# Fitting a nanobody to an antibiotic biosynthesis monooxygenase

This site on an antibiotic biosynthesis monooxygenase from the FCB group poses a mixed chemical problem. Its helices intersperse arginines with histidines and alanines, beside strands bearing phenylalanines, so a binder must accommodate charge and nonpolar surface together.

The target sequence: MFVFISHLTVPPADHADLERHFRERSGLVDDFPGFLYLQLLRPQAGGATHTFLTAWESREAFRRYMRSREHAVSHAREPGEIMGRTEVRHEAYEVLMDSRRPAAWMP

The starting nanobody: EVQLVESGGGLVQPGGSLTLSCAASGFTFSTLSMAWYRQAPGKKRELVAYISSGGYPGYMKSVKGRFTISRDNAKNSVYLQMNSLRAEDTAVYYCAAFDYDTFENYWGQGTLVTVSS

Backbone model:
Amino acid sequence: MFVFISHLTVPPADHADLERHFRERSGLVDDFPGFLYLQLLRPQAGGATHTFLTAWESREAFRRYMRSREHAVSHAREPGEIMGRTEVRHEAYEVLMDSRRPAAWMP
Amino acid sequence: EVQLVESGGGLVQPGGSLTLSCAASGFTFSTLSMAWYRQAPGKKRELVAYISSGGYPGYMKSVKGRFTISRDNAKNSVYLQMNSLRAEDTAVYYCAAFDYDTFENYWGQGTLVTVSS
Repeated sequence: MFVFISHLTVPPADHADLERHFRERSGLVDDFPGFLYLQLLRPQAGGATHTFLTAWESREAFRRYMRSREHAVSHAREPGEIMGRTEVRHEAYEVLMDSRRPAAWMP
Repeated sequence: EVQLVESGGGLVQPGGSLTLSCAASGFTFSTLSMAWYRQAPGKKRELVAYISSGGYPGYMKSVKGRFTISRDNAKNSVYLQMNSLRAEDTAVYYCAAFDYDTFENYWGQGTLVTVSS
């Protein structure tokens, strides 16, 4: 199981526009082979950075999506005015444990 | 050693055309998503266009239909064809790469485009 995180930073005045952009997302990833789920996380305690988390069955499933037409179509909608003004930093993780899975430890 | 080097910037009249090039070295180019960003004086840097490693492009609204991003994997290069240029397109243009195997971002040094009479 593989997790890819994007940290999205915009001025506080733009938070509503950023959240609306994701609310109006294409949804093409939802049916992509090996996609598990996504979350958009709003910062708390005066934080300025939203977190966009995607979870995948494997790193290879993520790589296939990154090469796909579905990603390009979704990204063409996402590079609207707000995404073009958003500072983005990425992080990637192999999942070692997920409490929703019967196995206690993943390889 | 990894590098992104932009070229092709210059002075052009409104309505004119210009082609920017970005040469990548020290990468496995096939795993790179490539992008062009721009920064006008006094403004934040903004995404202009990107192209996936599979060759699928995306554009910001204000340049869609006027700009075309492309890649040549044999030359490890990405291009931005800019047509119907406007004064508002005046900026320093940066080549950027995301390597989805290392999860690292890389930036070029920039090339200046000036659209002026």

All structures and changes in binding here are computed, not measured. Numbering is sequential along each chain, without an antibody scheme. Each step makes substitutions in the current lead, the best nanobody so far.

## Step 1: Y56Q

Y56 in CDR2 lies against target S68, R69 and A72. The predicted outcome of Y56Q is a loss of binding. Glutamine cannot be placed reliably, but the ring's broad packing surface is probably missed. Y56 stays.

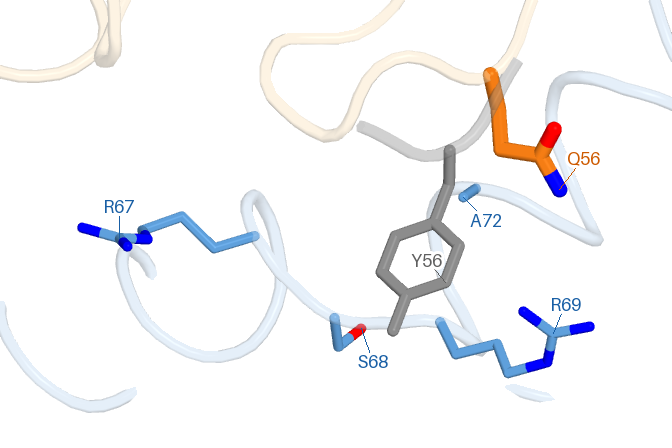
Y56Q beside target R67, S68, R69 and A72, with the old side chain gray, the new one orange and the target blue. Throughout, dashed lines are the polar contacts of just the one model drawn; only those that persist from model to model count as bonds in the text.

## Step 2: F103Y

F103 in CDR3 sits among target F2, F4, R59, F62 and A92. With F103Y, predicted affinity rises sharply, and this becomes the current lead. Tyrosine keeps the nonpolar contacts and hydrogen-bonds to target R59. That bond may help here, though it need not explain so large a gain.

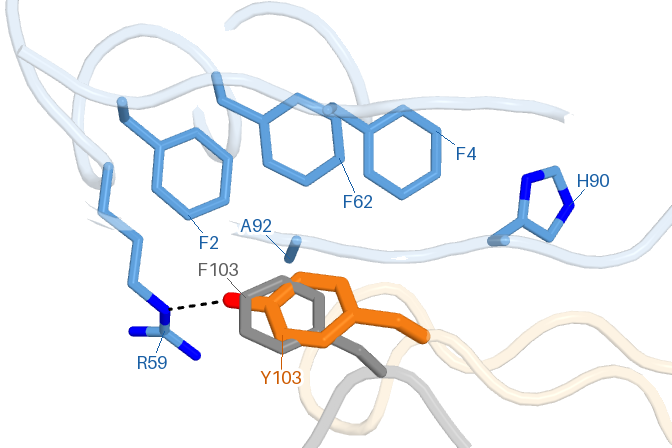
F103Y among target F2, F4, R59, F62 and A92.

## Step 3: Y50H + G58L

In CDR2, Y50 hydrogen-bonds to target H71 and rests on A72 and H75, while G58 grazes target A76. The short version for Y50H + G58L: much worse predicted binding, so neither is kept. No reliable pose emerges; lost tyrosine contacts, crowding by leucine or both could be responsible.

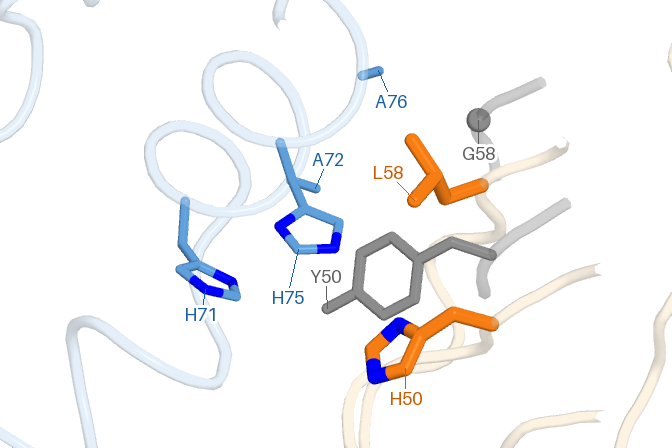
Y50H + G58L beside target H71, A72, H75 and A76.

## Step 4: Y100H + D101S

In CDR3, Y100 contacts target R63, M66 and R67. D101 forms salt bridges with target R59 and R63, and its backbone hydrogen-bonds to R59. The takeaway for Y100H + D101S is that modelled binding deteriorates, and the pair is dropped.

Histidine retains only target M66, and serine scarcely reaches the arginines. These losses apparently outweigh new contacts from binder Y50 and S52.

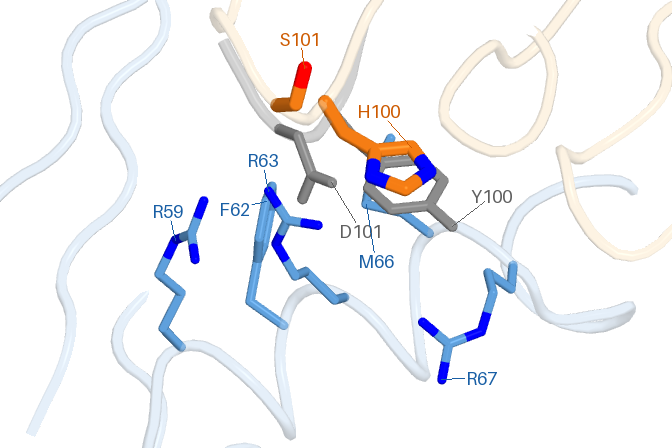
Y100H + D101S near target R59, R63, M66 and R67.

## Step 5: F98K + Y100D

F98 in CDR3 meets target F4, M66 and H90, while Y100 covers target R63, M66 and R67. The F98K + Y100D variant is one to drop, with far weaker predicted binding. Its pose is uncertain, but replacing two rings with charges plausibly sacrifices packing and makes water costlier to displace.

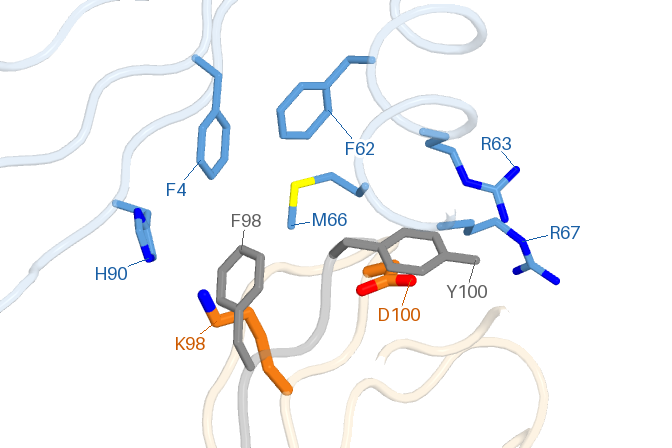
F98K + Y100D near target F4, R63, M66, R67 and H90.

## Step 6: S52T

S52 in CDR2 just brushes target A72. Introduce S52T and you get essentially no shift in predicted binding. Threonine touches target R67 and A72 and hydrogen-bonds to the R67 backbone, yet these contacts bring no evident benefit. Serine stays.

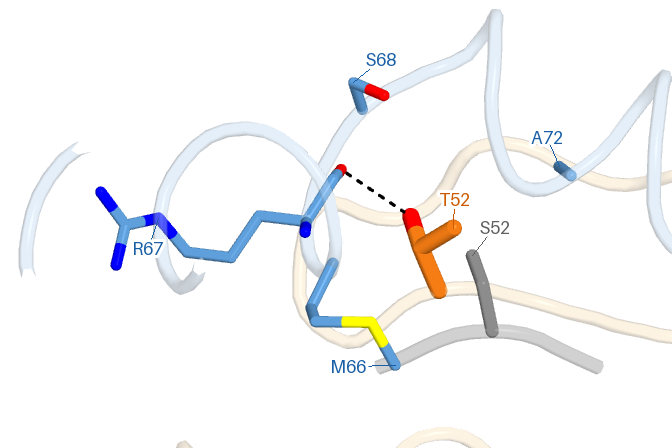
S52T beside target M66, R67, S68 and A72.

## Step 7: S33N + D101S

S33 in CDR1 has no steady partner, while D101 pairs with target R59 and R63. The computed outcome of S33N + D101S is an improvement, and both enter the current lead.

Asparagine hydrogen-bonds to the backbone of target M66, serine gives up the salt bridges, and binder L47, Y50 and S52 gain contacts. The amide's longer reach may help, but neither substitution is tested alone.

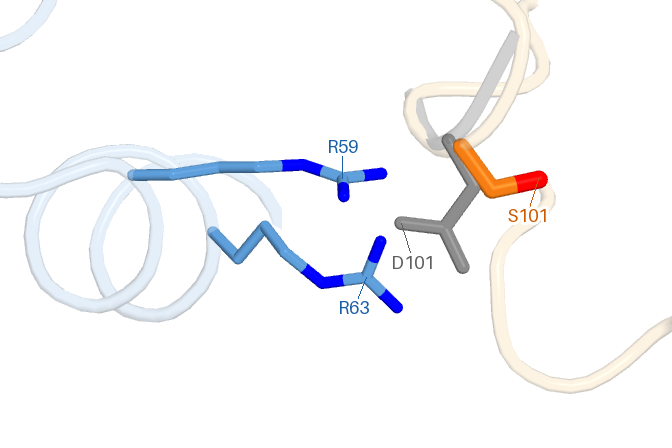
D101S beside target R59 and R63.

## Step 8: N33W

N33 holds that hydrogen bond to the target M66 backbone. With N33W, expected affinity falls steeply, so asparagine remains. There is no dependable pose, but an indole is probably too bulky this close to the helix.

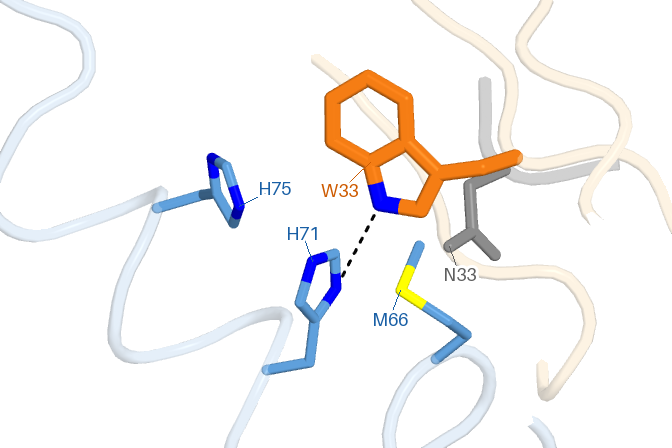
N33W near target M66, H71 and H75.

## Step 9: Y50V + Y103H

Y50 engages target H71, A72 and H75; Y103 contacts target F2, F4, F62 and A92 and hydrogen-bonds to R59. In short, Y50V + Y103H is predicted to bind far worse, and is discarded.

The pose shifts, leaving valine on target A72 and V73 and histidine on target V88 and H90. Binder N33 loses its bond to target M66. One or both tyrosines probably help set the nanobody's orientation.

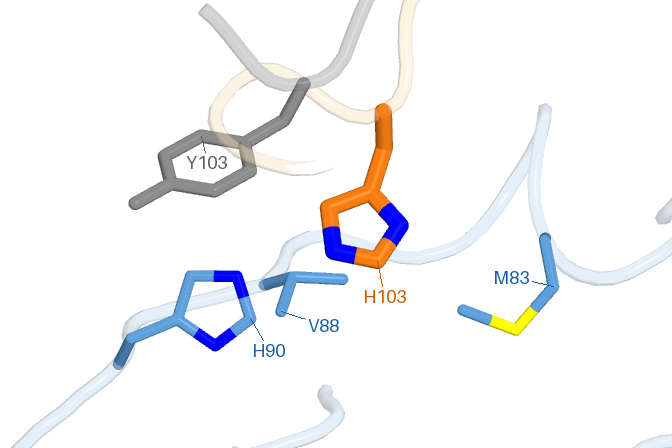
Y103H near target M83, V88 and H90, with the old binder laid onto the new pose.

## Step 10: N105W

N105 in CDR3 hydrogen-bonds to target H90. The takeaway for N105W is that computed binding holds about steady, so asparagine stays. Tryptophan also bonds to target H90 and reaches H75, but binder Y37 loses contact with target G84, perhaps cancelling any benefit.

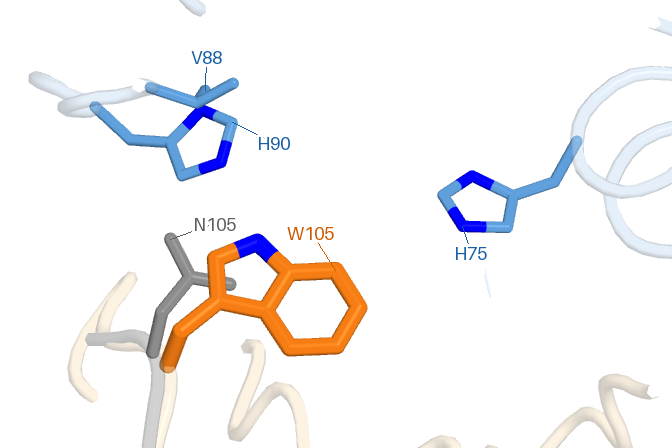
N105W beside target H75, V88 and H90.

## Step 11: Y50D

Y50 spans target H71, A72 and H75, hydrogen-bonding to H71. The Y50D variant is set aside, with weaker predicted binding. Aspartate still touches target A72 and H75 and hydrogen-bonds to the latter, but loses H71. A short carboxylate seems a poor replacement for the ring's reach.

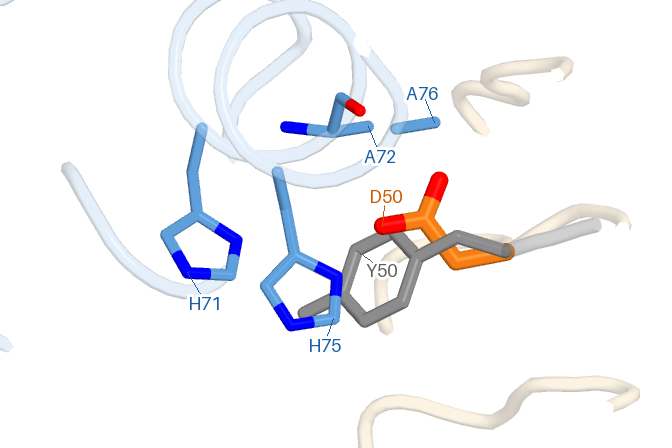
Y50D beside target H71, A72, H75 and A76.

## Step 12: G58V

G58 makes only glancing contact with target A72 and A76. Introduce G58V and modelled binding declines, leaving the current lead unchanged. Valine meets both alanines, but binder Y50 loses packing against target H71, and binder G54 loses its backbone bond to target R67. The branched side chain may wedge CDR2 outward.

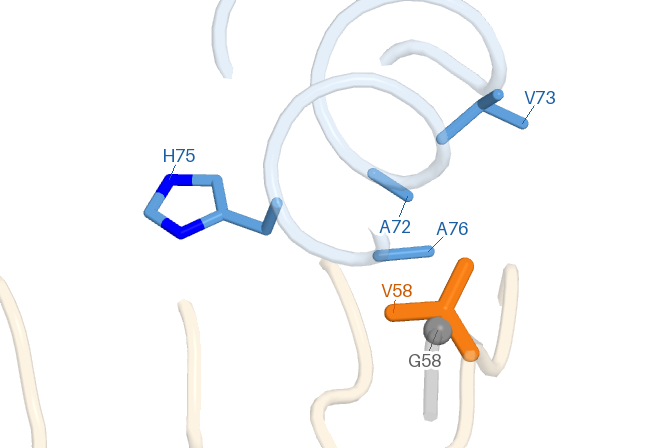
G58V near target A72, V73, H75 and A76.

## Step 13: Y103W

Y103 nestles among target F2, F4, F62 and A92 and hydrogen-bonds to R59. The predicted outcome of Y103W is a large loss, so tyrosine stays. Tryptophan keeps the same nonpolar partners without the hydrogen bond. Its bulk may fit poorly, although the contacts do not explain the size of the drop.

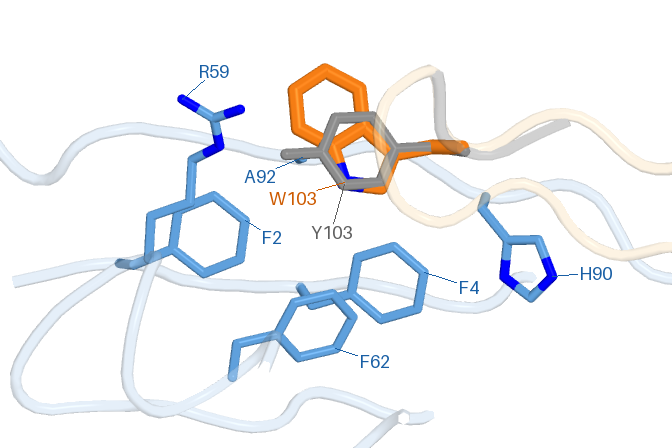
Y103W among target F2, F4, R59, F62 and A92.

## Step 14: G58A

G58 still only skims target A72 and A76. With G58A, predicted affinity rises, giving a new current lead. Alanine rests on target A72, and binder L47 gains a backbone hydrogen bond with target G80. A methyl group probably fills a gap too tight for valine.

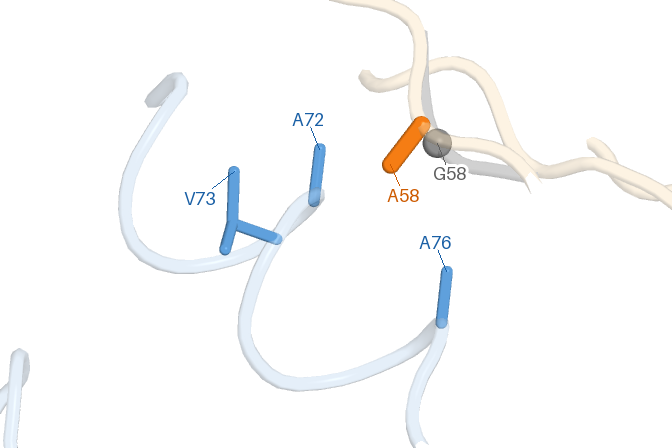
G58A beside target A72, V73 and A76.

## Step 15: G54A + A58G

In CDR2, G54 shares a backbone hydrogen bond with target R67, and A58 touches target A72. The short version for G54A + A58G: worse expected binding, and neither is kept.

A54 contacts target R67 without that bond, G58 hardly reaches the helix, and binder M60 loses target A76 and R77. Undoing G58A probably contributes; the effect of G54A alone is unknown.

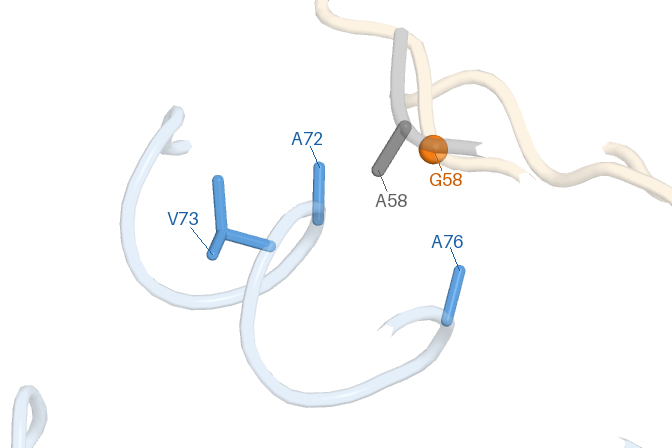
A58G beside target A72, V73 and A76.

## Step 16: Y103M

In the current lead, Y103 contacts target F2, F4, F62 and A92, now without the R59 bond. The takeaway for Y103M is that predicted binding is about the same, and tyrosine is retained.

Methionine settles against target F4, H90 and A92. This suggests that fit matters more here than a ring or hydrogen bond, and leaves tyrosine's large advantage over phenylalanine unexplained.

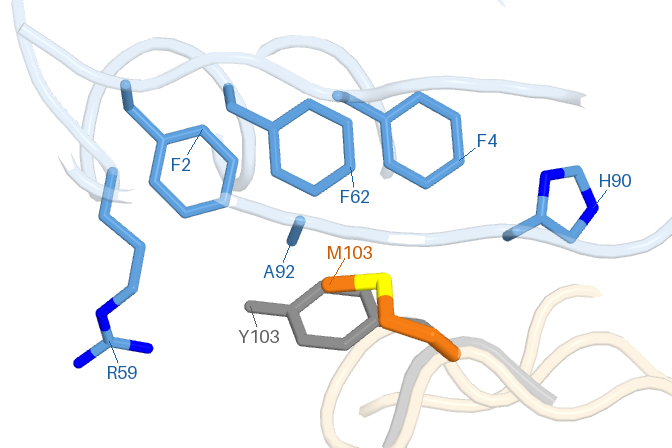
Y103M among target F2, F4, F62, H90 and A92.

## Step 17: F98T

F98 bridges target F4, M66 and H90. The F98T variant is dropped, as its computed binding is weaker. Threonine only grazes target H90, and binder Y103 loses target F62. New contacts from binder M60 and N105 apparently cannot make up for the missing ring.

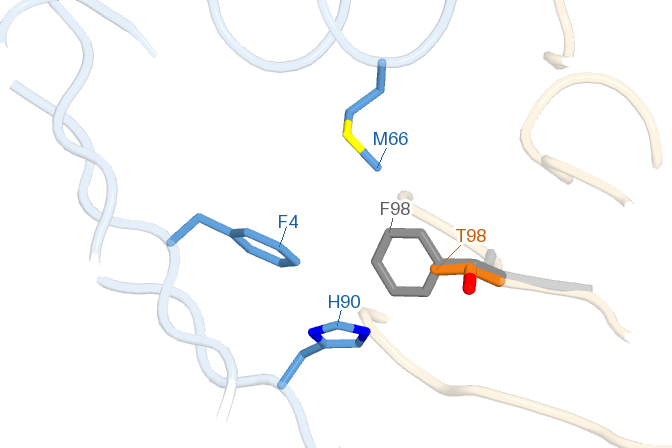
F98T beside target F4, M66 and H90.

## What this target wants from a binder

The best design carries S33N + G58A + D101S + F103Y. It has a confidently modelled interface and is predicted to bind far better than the start.

Its sequence: EVQLVESGGGLVQPGGSLTLSCAASGFTFSTLNMAWYRQAPGKKRELVAYISSGGYPAYMKSVKGRFTISRDNAKNSVYLQMNSLRAEDTAVYYCAAFDYSTYENYWGQGTLVTVSS

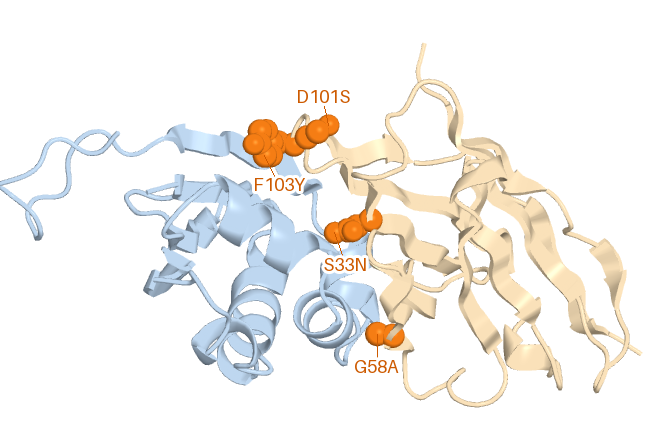
The final complex, with the target pale blue, the binder pale orange and side chains that differ from the start as orange spheres.

The predictions favor well-fitted nonpolar packing from CDR3 around target F4: phenylalanine at binder position 98, and tyrosine or methionine at 103. Y100 against target M66 is worth keeping, though it is only ever replaced in pairs.

Along target H71 to A76, they favor tyrosine at binder position 50 and alanine at 58, ahead of both glycine and valine. Binder Y56 adds packing nearby, while binder N33, S52 and G54 hydrogen-bond to the target backbone. With N33 present, serine serves at 101, so salt bridges there appear dispensable.

They disfavor tryptophan at 33 or 103, and smaller polar or charged replacements for the rings at 50, 56 and 98. Threonine at 52 and tryptophan at 105 are tolerated, but their extra contacts bring no predicted gain.